A binder for RimI, the ribosomal protein S18 acetylase from Lachnospiraceae, has to satisfy several kinds of chemistry at once. The site offers a strand edge whose backbone can take hydrogen bonds, patches of methionine, leucine and aromatic side chains, and a helix rich in glutamate. Covering the greasy parts means taking water away from their polar neighbours, which then need new partners.

The target sequence is: MLACDDASVGEAMLERQLTEEHRLLMISNVALGKAMFKKYDFADGLECFQVAYYSDDMPEVSDALDIRLAEEKDVPFLMENYDALSEEEMREEVKLGNILLGYEGNEIAGFVGEHLEGSIGLLHVLPKFRRKGYAIQLENAYIRKNMEAGFVPFGQVEIHNQASLALQEKLGLTRSEGTMIWMWR

The starting design, a 70-residue minibinder, is: MEKREGFEVKLEFDPEHGAYLVDVRRIKTGRRMAMLIDGRADPAWVEMFVENLDPEVGKEARKKIEELLS

Backbone model:
């Protein structure tokens, strides 16, 4: 019989305060987080590090990509290439100005955006355009967007995503020492 | 550091359980998230996340963690 004293404390707080409007949940106690994932019927989850850009240096964005705000007409393309949002959610992100597209000439090479909680994400480079440094350019563009608005850019990186962890280190983001579990529905 | 506009960030502390909840709402859409944090949480990621949305809420959260550890 293994009593979960820490689990019962956190569970009681969630029972009082969590509502169906909470579509995203983070729990710093990973074991409790896995139990709450089942209890509240969350659809998916990830154990993550957090990263943040604390430098005052504005990162450079080369002329290799033409960076543009996504528009409503771009939603079908985004839905074809990103499956973690519903169409309604993607339309809201576009309407809010939270998605940038990177063009190589007349072709979309990739995109980057902002999650519900304000973190940088939705980073995608189409296969044809990979290994040209475009992921760096796209994330730098969003880092610049945040900095120009007066914000510290930040993100979440799944613990096994070695490519993304290497990218964040190369871009100069500071990584948290601990992890937490993010889950959504 | 600026407070991000368009987000409402609230800190709720449960002293009986030594835990706190950061509740975040995107004002224009009403979409919400919650972060459940026990009293042993590393202050660094509160800084990396909560302060980046709302510096005053993040500073309060860090102060409460420090008080619990003292």
């Amino acid at each position: 019989m293994l009593a979960c004293d820490d689990a019962s404390v956190g569970e009681a707080m969630l029972e009082r305060q969590l509502t169906e409007e909470h579509r995203l949940l983070m729990i710093s106690n990973v074991a409790l987080g896995k139990a709450m994932f089942k209890k509240y019927d969350f659809a998916d989850g990830l154990e993550c590090f957090q990263v943040a850009y604390y430098s005052d240096d504005m990162p450079e964005v080369s002329d290799a990509l033409d960076i543009r705000l996504a528009e409503e007409k771009d939603v079908p393309f985004l839905m074809e290439n990103y499956d973690a949002l519903s169409e309604e959610e993607m339309r809201e992100e576009v309407k809010l100005g939270n998605i940038l597209l990177g063009y190589e000439g007349n072709e979309i090479a990739g995109f980057v955006g902002e999650h519900l909680e304000g973190s940088i994400g939705l980073l995608h480079v189409l296969p044809k355009f990979r290994r040209k440094g475009y992921a760096i350019q796209l994330e730098n563009a969003y880092i610049r967007k945040n900095m120009e608005a007066g914000f510290v850019p930040f993100g979440q990186v799944e613990i096994h995503n070695q490519a993304s962890l290497a990218l964040q280190e190369k871009l100069g983001l500071t990584r948290s020492e601990g992890t937490m579990i993010w889950m959504w529905r | 550091m600026e407070k991000r506009e368009g987000f409402e960030v609230k800190l709720e502390f449960d002293p009986e359980h030594g835990a706190y909840l950061v509740d975040v709402r995107r004002i224009k859409t009403g979409r919400r998230m919650a972060m459940l944090i026990d009293g042993r949480a590393d202050p660094a990621w509160v800084e990396m996340f909560v302060e980046n949305l709302d510096p005053e809420v993040g500073k309060e959260a860090r102060k409460k963690i420090e008080e619990l550890l003292s």

All structures here are predicted, and each verdict on binding is computed from them rather than measured. Each step makes one substitution in the reference, the best binder so far.

Step 1 is Leu53Ser, in the binder's helix, where the leucine just grazes the target's Glu117. The variant scores below the reference. Serine makes no lasting contact, and binder Lys28 now lies near the like-charged target Lys95. That repulsion may contribute, as may serine's weaker preference for helices.

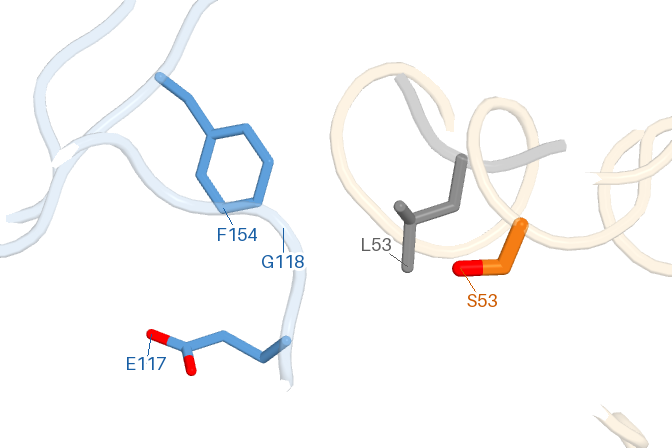
Leu53Ser, with the old side chain in gray, the new one in orange, and target residues Glu117, Gly118 and Phe154 in blue. Dashes in these pictures mark polar contacts in a single prediction; the description keeps to bonds found in a majority of the models.

Step 2, Arg4Val, changes a loop residue near the binder's N terminus that hydrogen bonds to target Asn146 and rests against Phe151. By the model, the result is less likely to bind. Valine holds on to neither partner, probably because it lacks arginine's reach and polar tip.

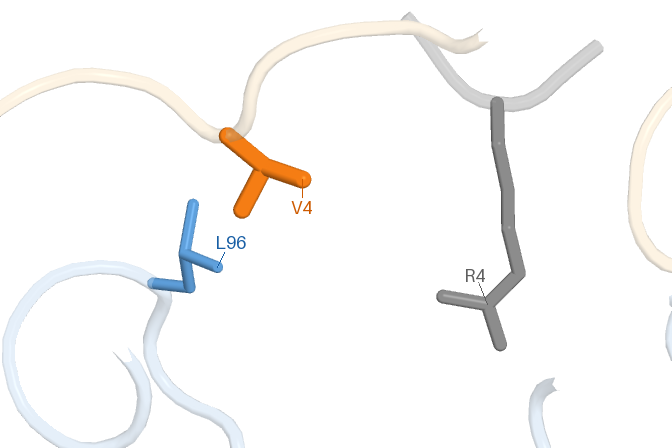
Arg4Val with target Leu96, the old binder laid onto the new pose.

Step 3 makes Leu21Glu on the binder's second strand, where leucine lies against target Gln17. This design scores far below the reference. The model cannot place the binder reliably, so there are no new contacts to read. A plausible cause is the cost of pushing a charged carboxylate into a spot that suits a hydrocarbon.

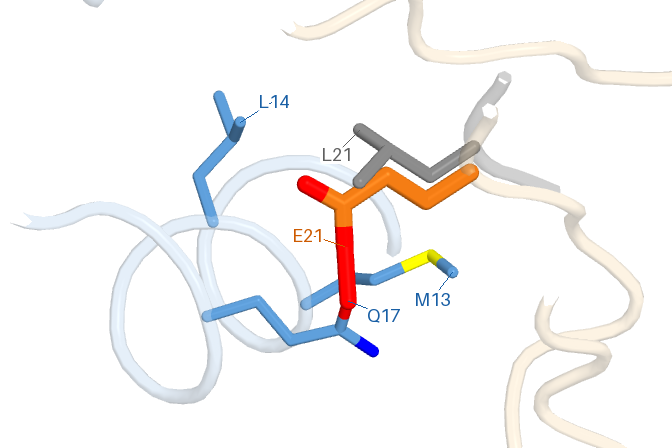
Leu21Glu with target residues Met13, Leu14 and Gln17.

In step 4, Arg4Ile replaces the loop arginine that touches target Asn146 and Phe151. It scores below the reference. Isoleucine only brushes target Leu96, while binder Arg31 loses its salt bridge to Glu92 and binder Met48 leaves Gln50. As with valine, a branched hydrocarbon seems a poor stand-in for a long hydrogen bond donor.

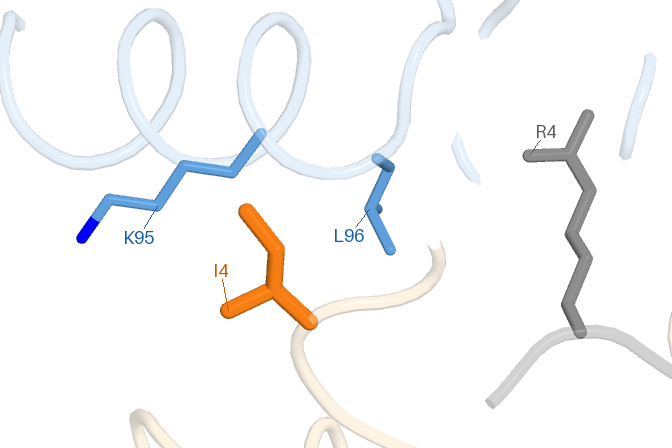
Arg4Ile with target Lys95 and Leu96, the old binder laid onto the new pose.

Step 5 is Met48Ile, at a helix position that spans target Gln50, Ala52, Tyr54, Thr174 and Ser176. The two designs score about the same, and the reference stays. Isoleucine keeps Tyr54 and picks up target Val152 and Phe154. Binder Trp45 gains Ser176, while binder Arg31 loses Glu89 and Glu92. The gains and losses may roughly cancel.

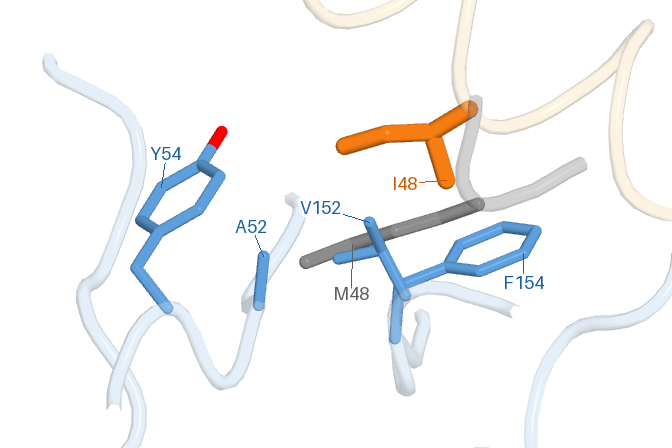
Met48Ile with target Ala52, Tyr54, Val152 and Phe154, the old binder laid onto the new pose.

Step 6, Tyr20Phe, removes the hydroxyl from a second-strand ring that has only a glancing contact with target Met13. The variant scores far above the reference and takes its place. Phenylalanine touches Met13 just as lightly, and binder Arg32 even loses a salt bridge to target Glu21, so the contacts do not explain the gain. The less polar ring might sit better within the binder's own fold.

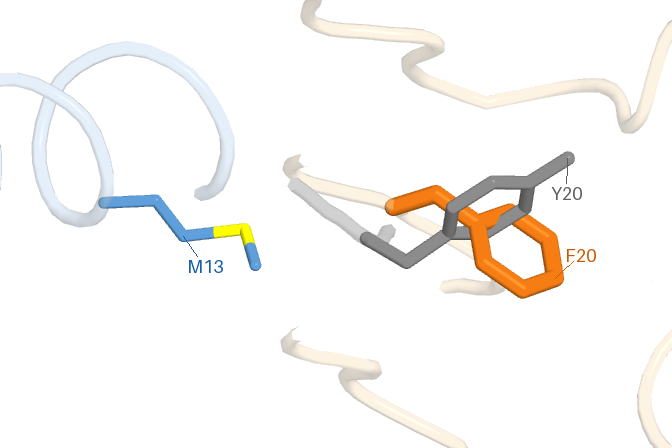
Tyr20Phe with target residue Met13.

With Phe20 in place, step 7 tries Phe49Met in the helix, where the ring meets target Met26, Glu117 and Phe154. By the model, binding is about as likely as before, and Phe49 stays. Methionine retains only Phe154. Contacts elsewhere both come and go, and a salt bridge from binder Arg26 to target Glu93 may help offset the losses.

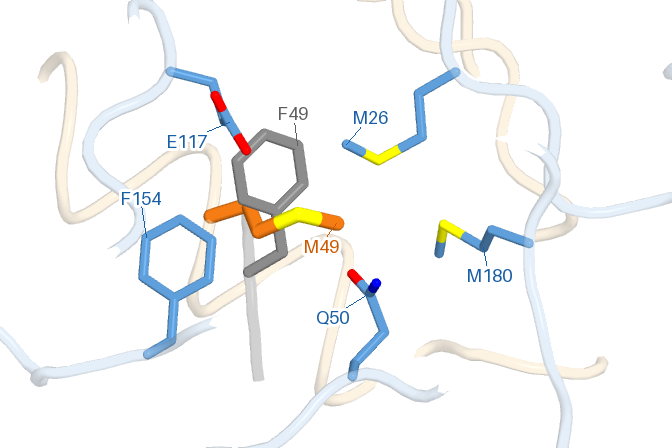
Phe49Met with target residues Met26, Gln50, Glu117, Phe154 and Met180.

Step 8 is Arg4Trp. In the current reference, this loop arginine forms a salt bridge with target Glu114, hydrogen bonds to the backbone of Gly118 and leans on Phe151. The variant scores below the reference. Tryptophan settles on target Leu116 and the binder shifts, its Arg26 losing polar links to Glu114, His115 and Leu116. Hydrophobic replacements both small and large fall short, which suggests that arginine's charge and hydrogen bonding matter more than its bulk.

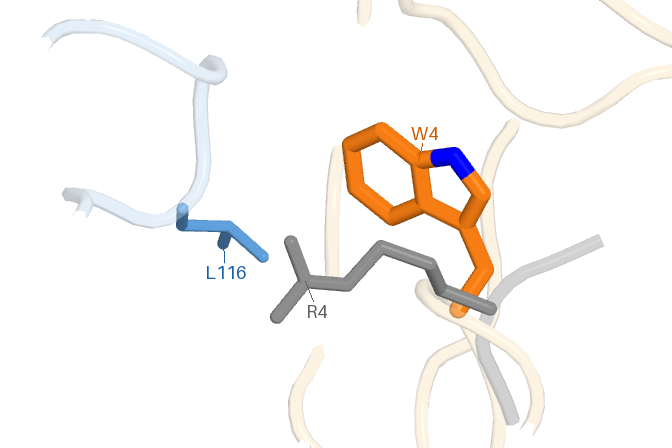
Arg4Trp with target Leu116, the old binder laid onto the new pose.

Step 9 makes Asp38Ala on the third strand, where aspartate touches target Asp6 and its backbone hydrogen bonds to Ser28. The model rates this design far less likely to bind and finds no dependable placement for it. Alanine could make the same backbone bond, so the contacts leave the drop unexplained. Perhaps the aspartate side chain shapes the end of the strand and the loop beyond.

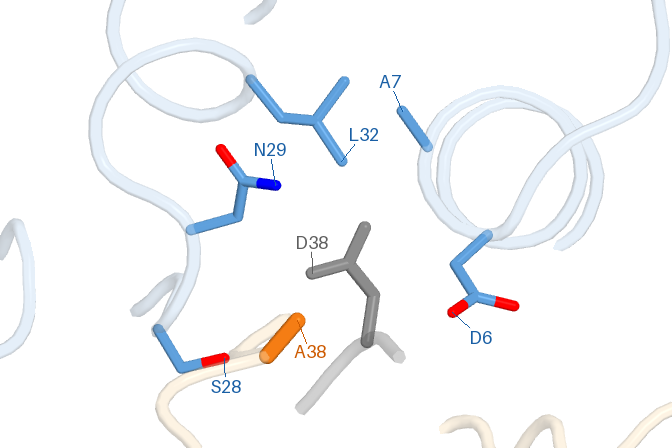
Asp38Ala laid onto the earlier design's pose, with target Asp6, Ala7, Ser28, Asn29 and Leu32.

Step 10, Ile37Met, changes the neighbouring strand residue, which sits against target Met180. It scores above the reference and is carried forward. Methionine keeps that partner, and contacts appear elsewhere: binder Ala19 with target Met13, Leu21 with Leu14, and Trp45 with Cys48. A flexible, unbranched side chain may let the surrounding surfaces fit more closely.

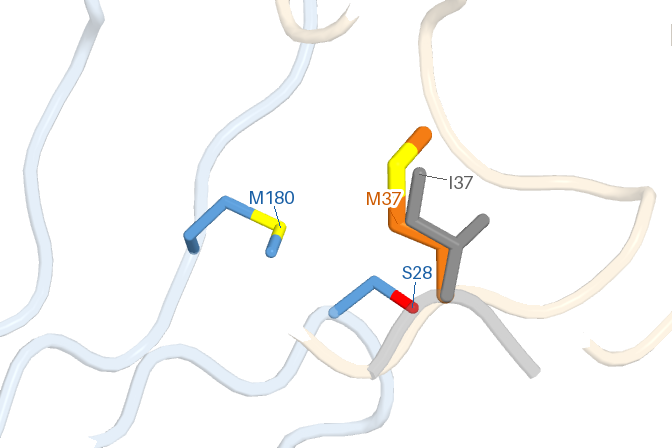
Ile37Met with target residues Ser28 and Met180.

Step 11 is Arg31Lys, also on the third strand. The arginine pairs with target Glu88 and Glu92, touches Leu116 and lies near the like-charged Arg23. The variant scores about level with the reference and is not kept. Lysine preserves the Glu92 salt bridge and rests against Arg23 and Leu116, so either positive side chain appears to serve beside this acidic helix.

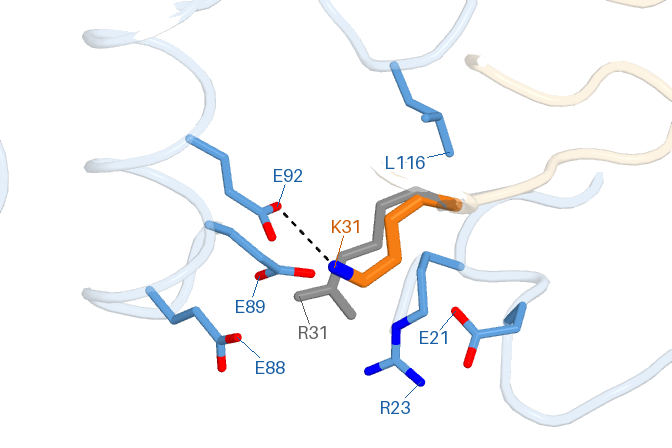
Arg31Lys with target residues Glu21, Arg23, Glu88, Glu89, Glu92 and Leu116.

In step 12, Phe7Leu replaces a first-strand ring that lies on target Glu117. By the model, this design is more likely to bind, and it becomes the reference. Leucine itself only skims target Leu116. Binder Met1, Arg4 and Asp14 gain contacts with target Phe151, Gly118 and Met13 respectively, while binder Leu21 loses Leu14 and binder Arg26 loses Glu114 and His115. The smaller side chain may allow a better overall seating, though such mixed changes give no clear cause.

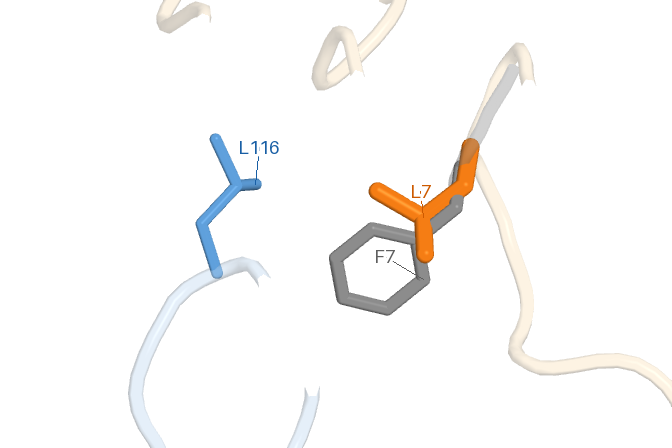
Phe7Leu with target Leu116, the old binder laid onto the new pose.

Step 13, His17Ser, alters a binder loop where histidine contacts target Cys4, Asp6 and Val9. The score is essentially unchanged, and histidine stays. Serine still reaches Asp6 and Val9, although binder Asp14 slips off target Met13. The imidazole ring seems to add little here.

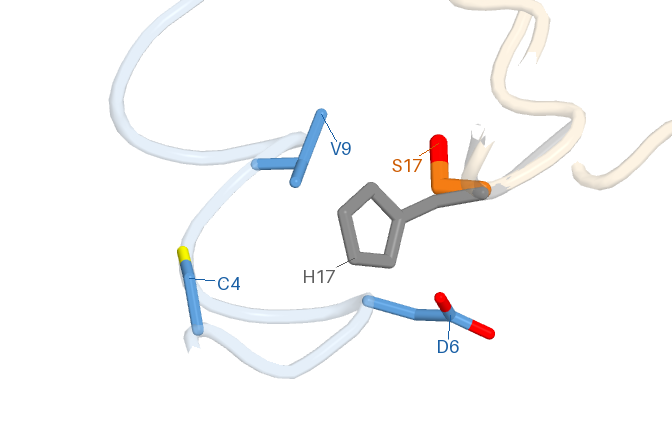
His17Ser with target residues Cys4, Asp6 and Val9.

Step 14 makes Ala41Lys at a loop position with no regular partner on the target. It scores about even with the reference, which stands. Lysine only grazes target Ser28. Binder Glu2 gains a backbone hydrogen bond to target Ala149, and binder Arg4 loses its contact with Gly118. The added charge probably stays mostly in water.

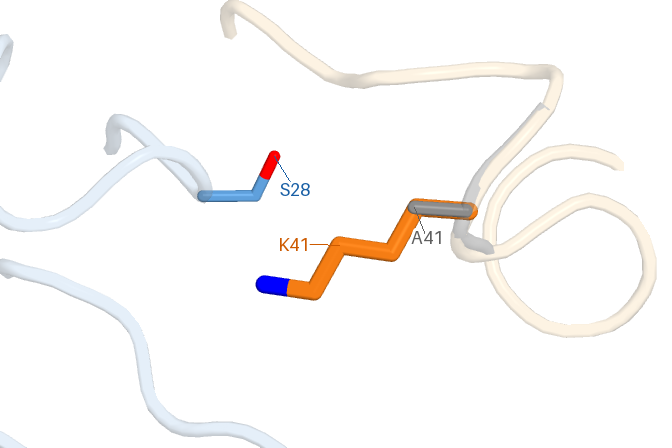
Ala41Lys with target residue Ser28.

Step 15 is Glu12Phe on the first strand. The glutamate touches target Met13, forms a salt bridge with Arg16 and hydrogen bonds to Gln17. The model finds the variant about as likely to bind, so Glu12 remains. Phenylalanine lies against Gln17 and binder Leu21 regains target Leu14, while binder Asp14 and Ala19 leave Met13. Nonpolar contact may make up for the lost polar bonds.

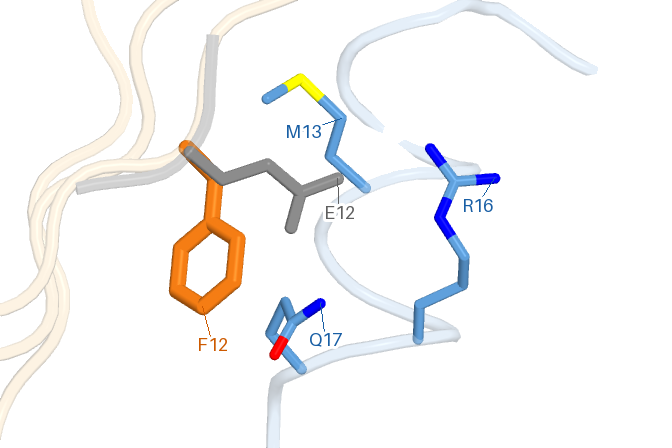
Glu12Phe with target residues Met13, Arg16 and Gln17.

Step 16, Phe49Trp, enlarges the helix ring that now contacts target Met26, Gln50 and Phe154. It scores on a par with the reference and is not adopted. Tryptophan keeps those partners, adds target Glu117 and Trp182, and hydrogen bonds to Gln50, while binder Asn52 loses target Phe151. Since methionine also makes little difference, this position seems to accept various large hydrophobic side chains without rewarding extra contact.

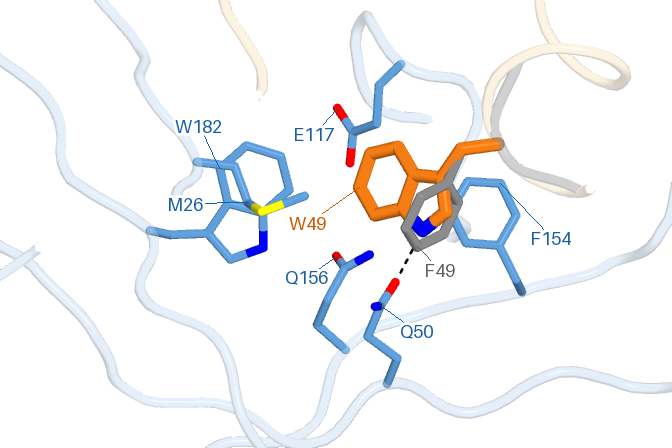
Phe49Trp with target residues Met26, Gln50, Glu117, Phe154, Gln156 and Trp182.

The best design of the series carries Tyr20Phe, Ile37Met and Phe7Leu. It scores far above the start, and its interface is predicted with confidence.

Its sequence is: MEKREGLEVKLEFDPEHGAFLVDVRRIKTGRRMAMLMDGRADPAWVEMFVENLDPEVGKEARKKIEELLS

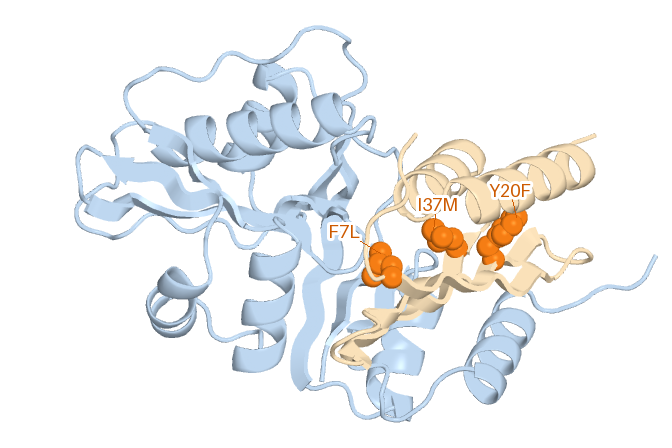
The whole final complex, with the target in pale blue, the binder in pale orange and the side chains that differ from the start as orange spheres.

The predictions favor a binder whose third strand pairs with the target's strand edge, through backbone hydrogen bonds from binder Arg32, Ala34 and Leu36 to target Arg23, Leu24, Met26 and Ser28. Hydrophobic side chains flank that pairing. Binder Leu21 and Leu36 meet the target helix bearing Met13 and Leu14, while binder Met33, Met35, Trp45, Met48 and Phe49 cover the target's sheet. Binder Arg4 pairs with target Glu114, and binder Arg26 and Arg31 with Glu93.

Among the residues tried, the models prefer arginine at binder position 4, leucine at 21 and aspartate at 38. They also favor phenylalanine at 20, flexible methionine at 37 and the smaller leucine at 7, although none of these makes much direct contact. Position 31 takes either arginine or lysine, 48 and 49 accept other sizeable hydrophobic residues, and 12, 17 and 41 each tolerate a quite different side chain. The changes to avoid, by these predictions, are a negative charge at 21 and alanine at 38 above all, followed by hydrophobic residues at 4 and serine at 53.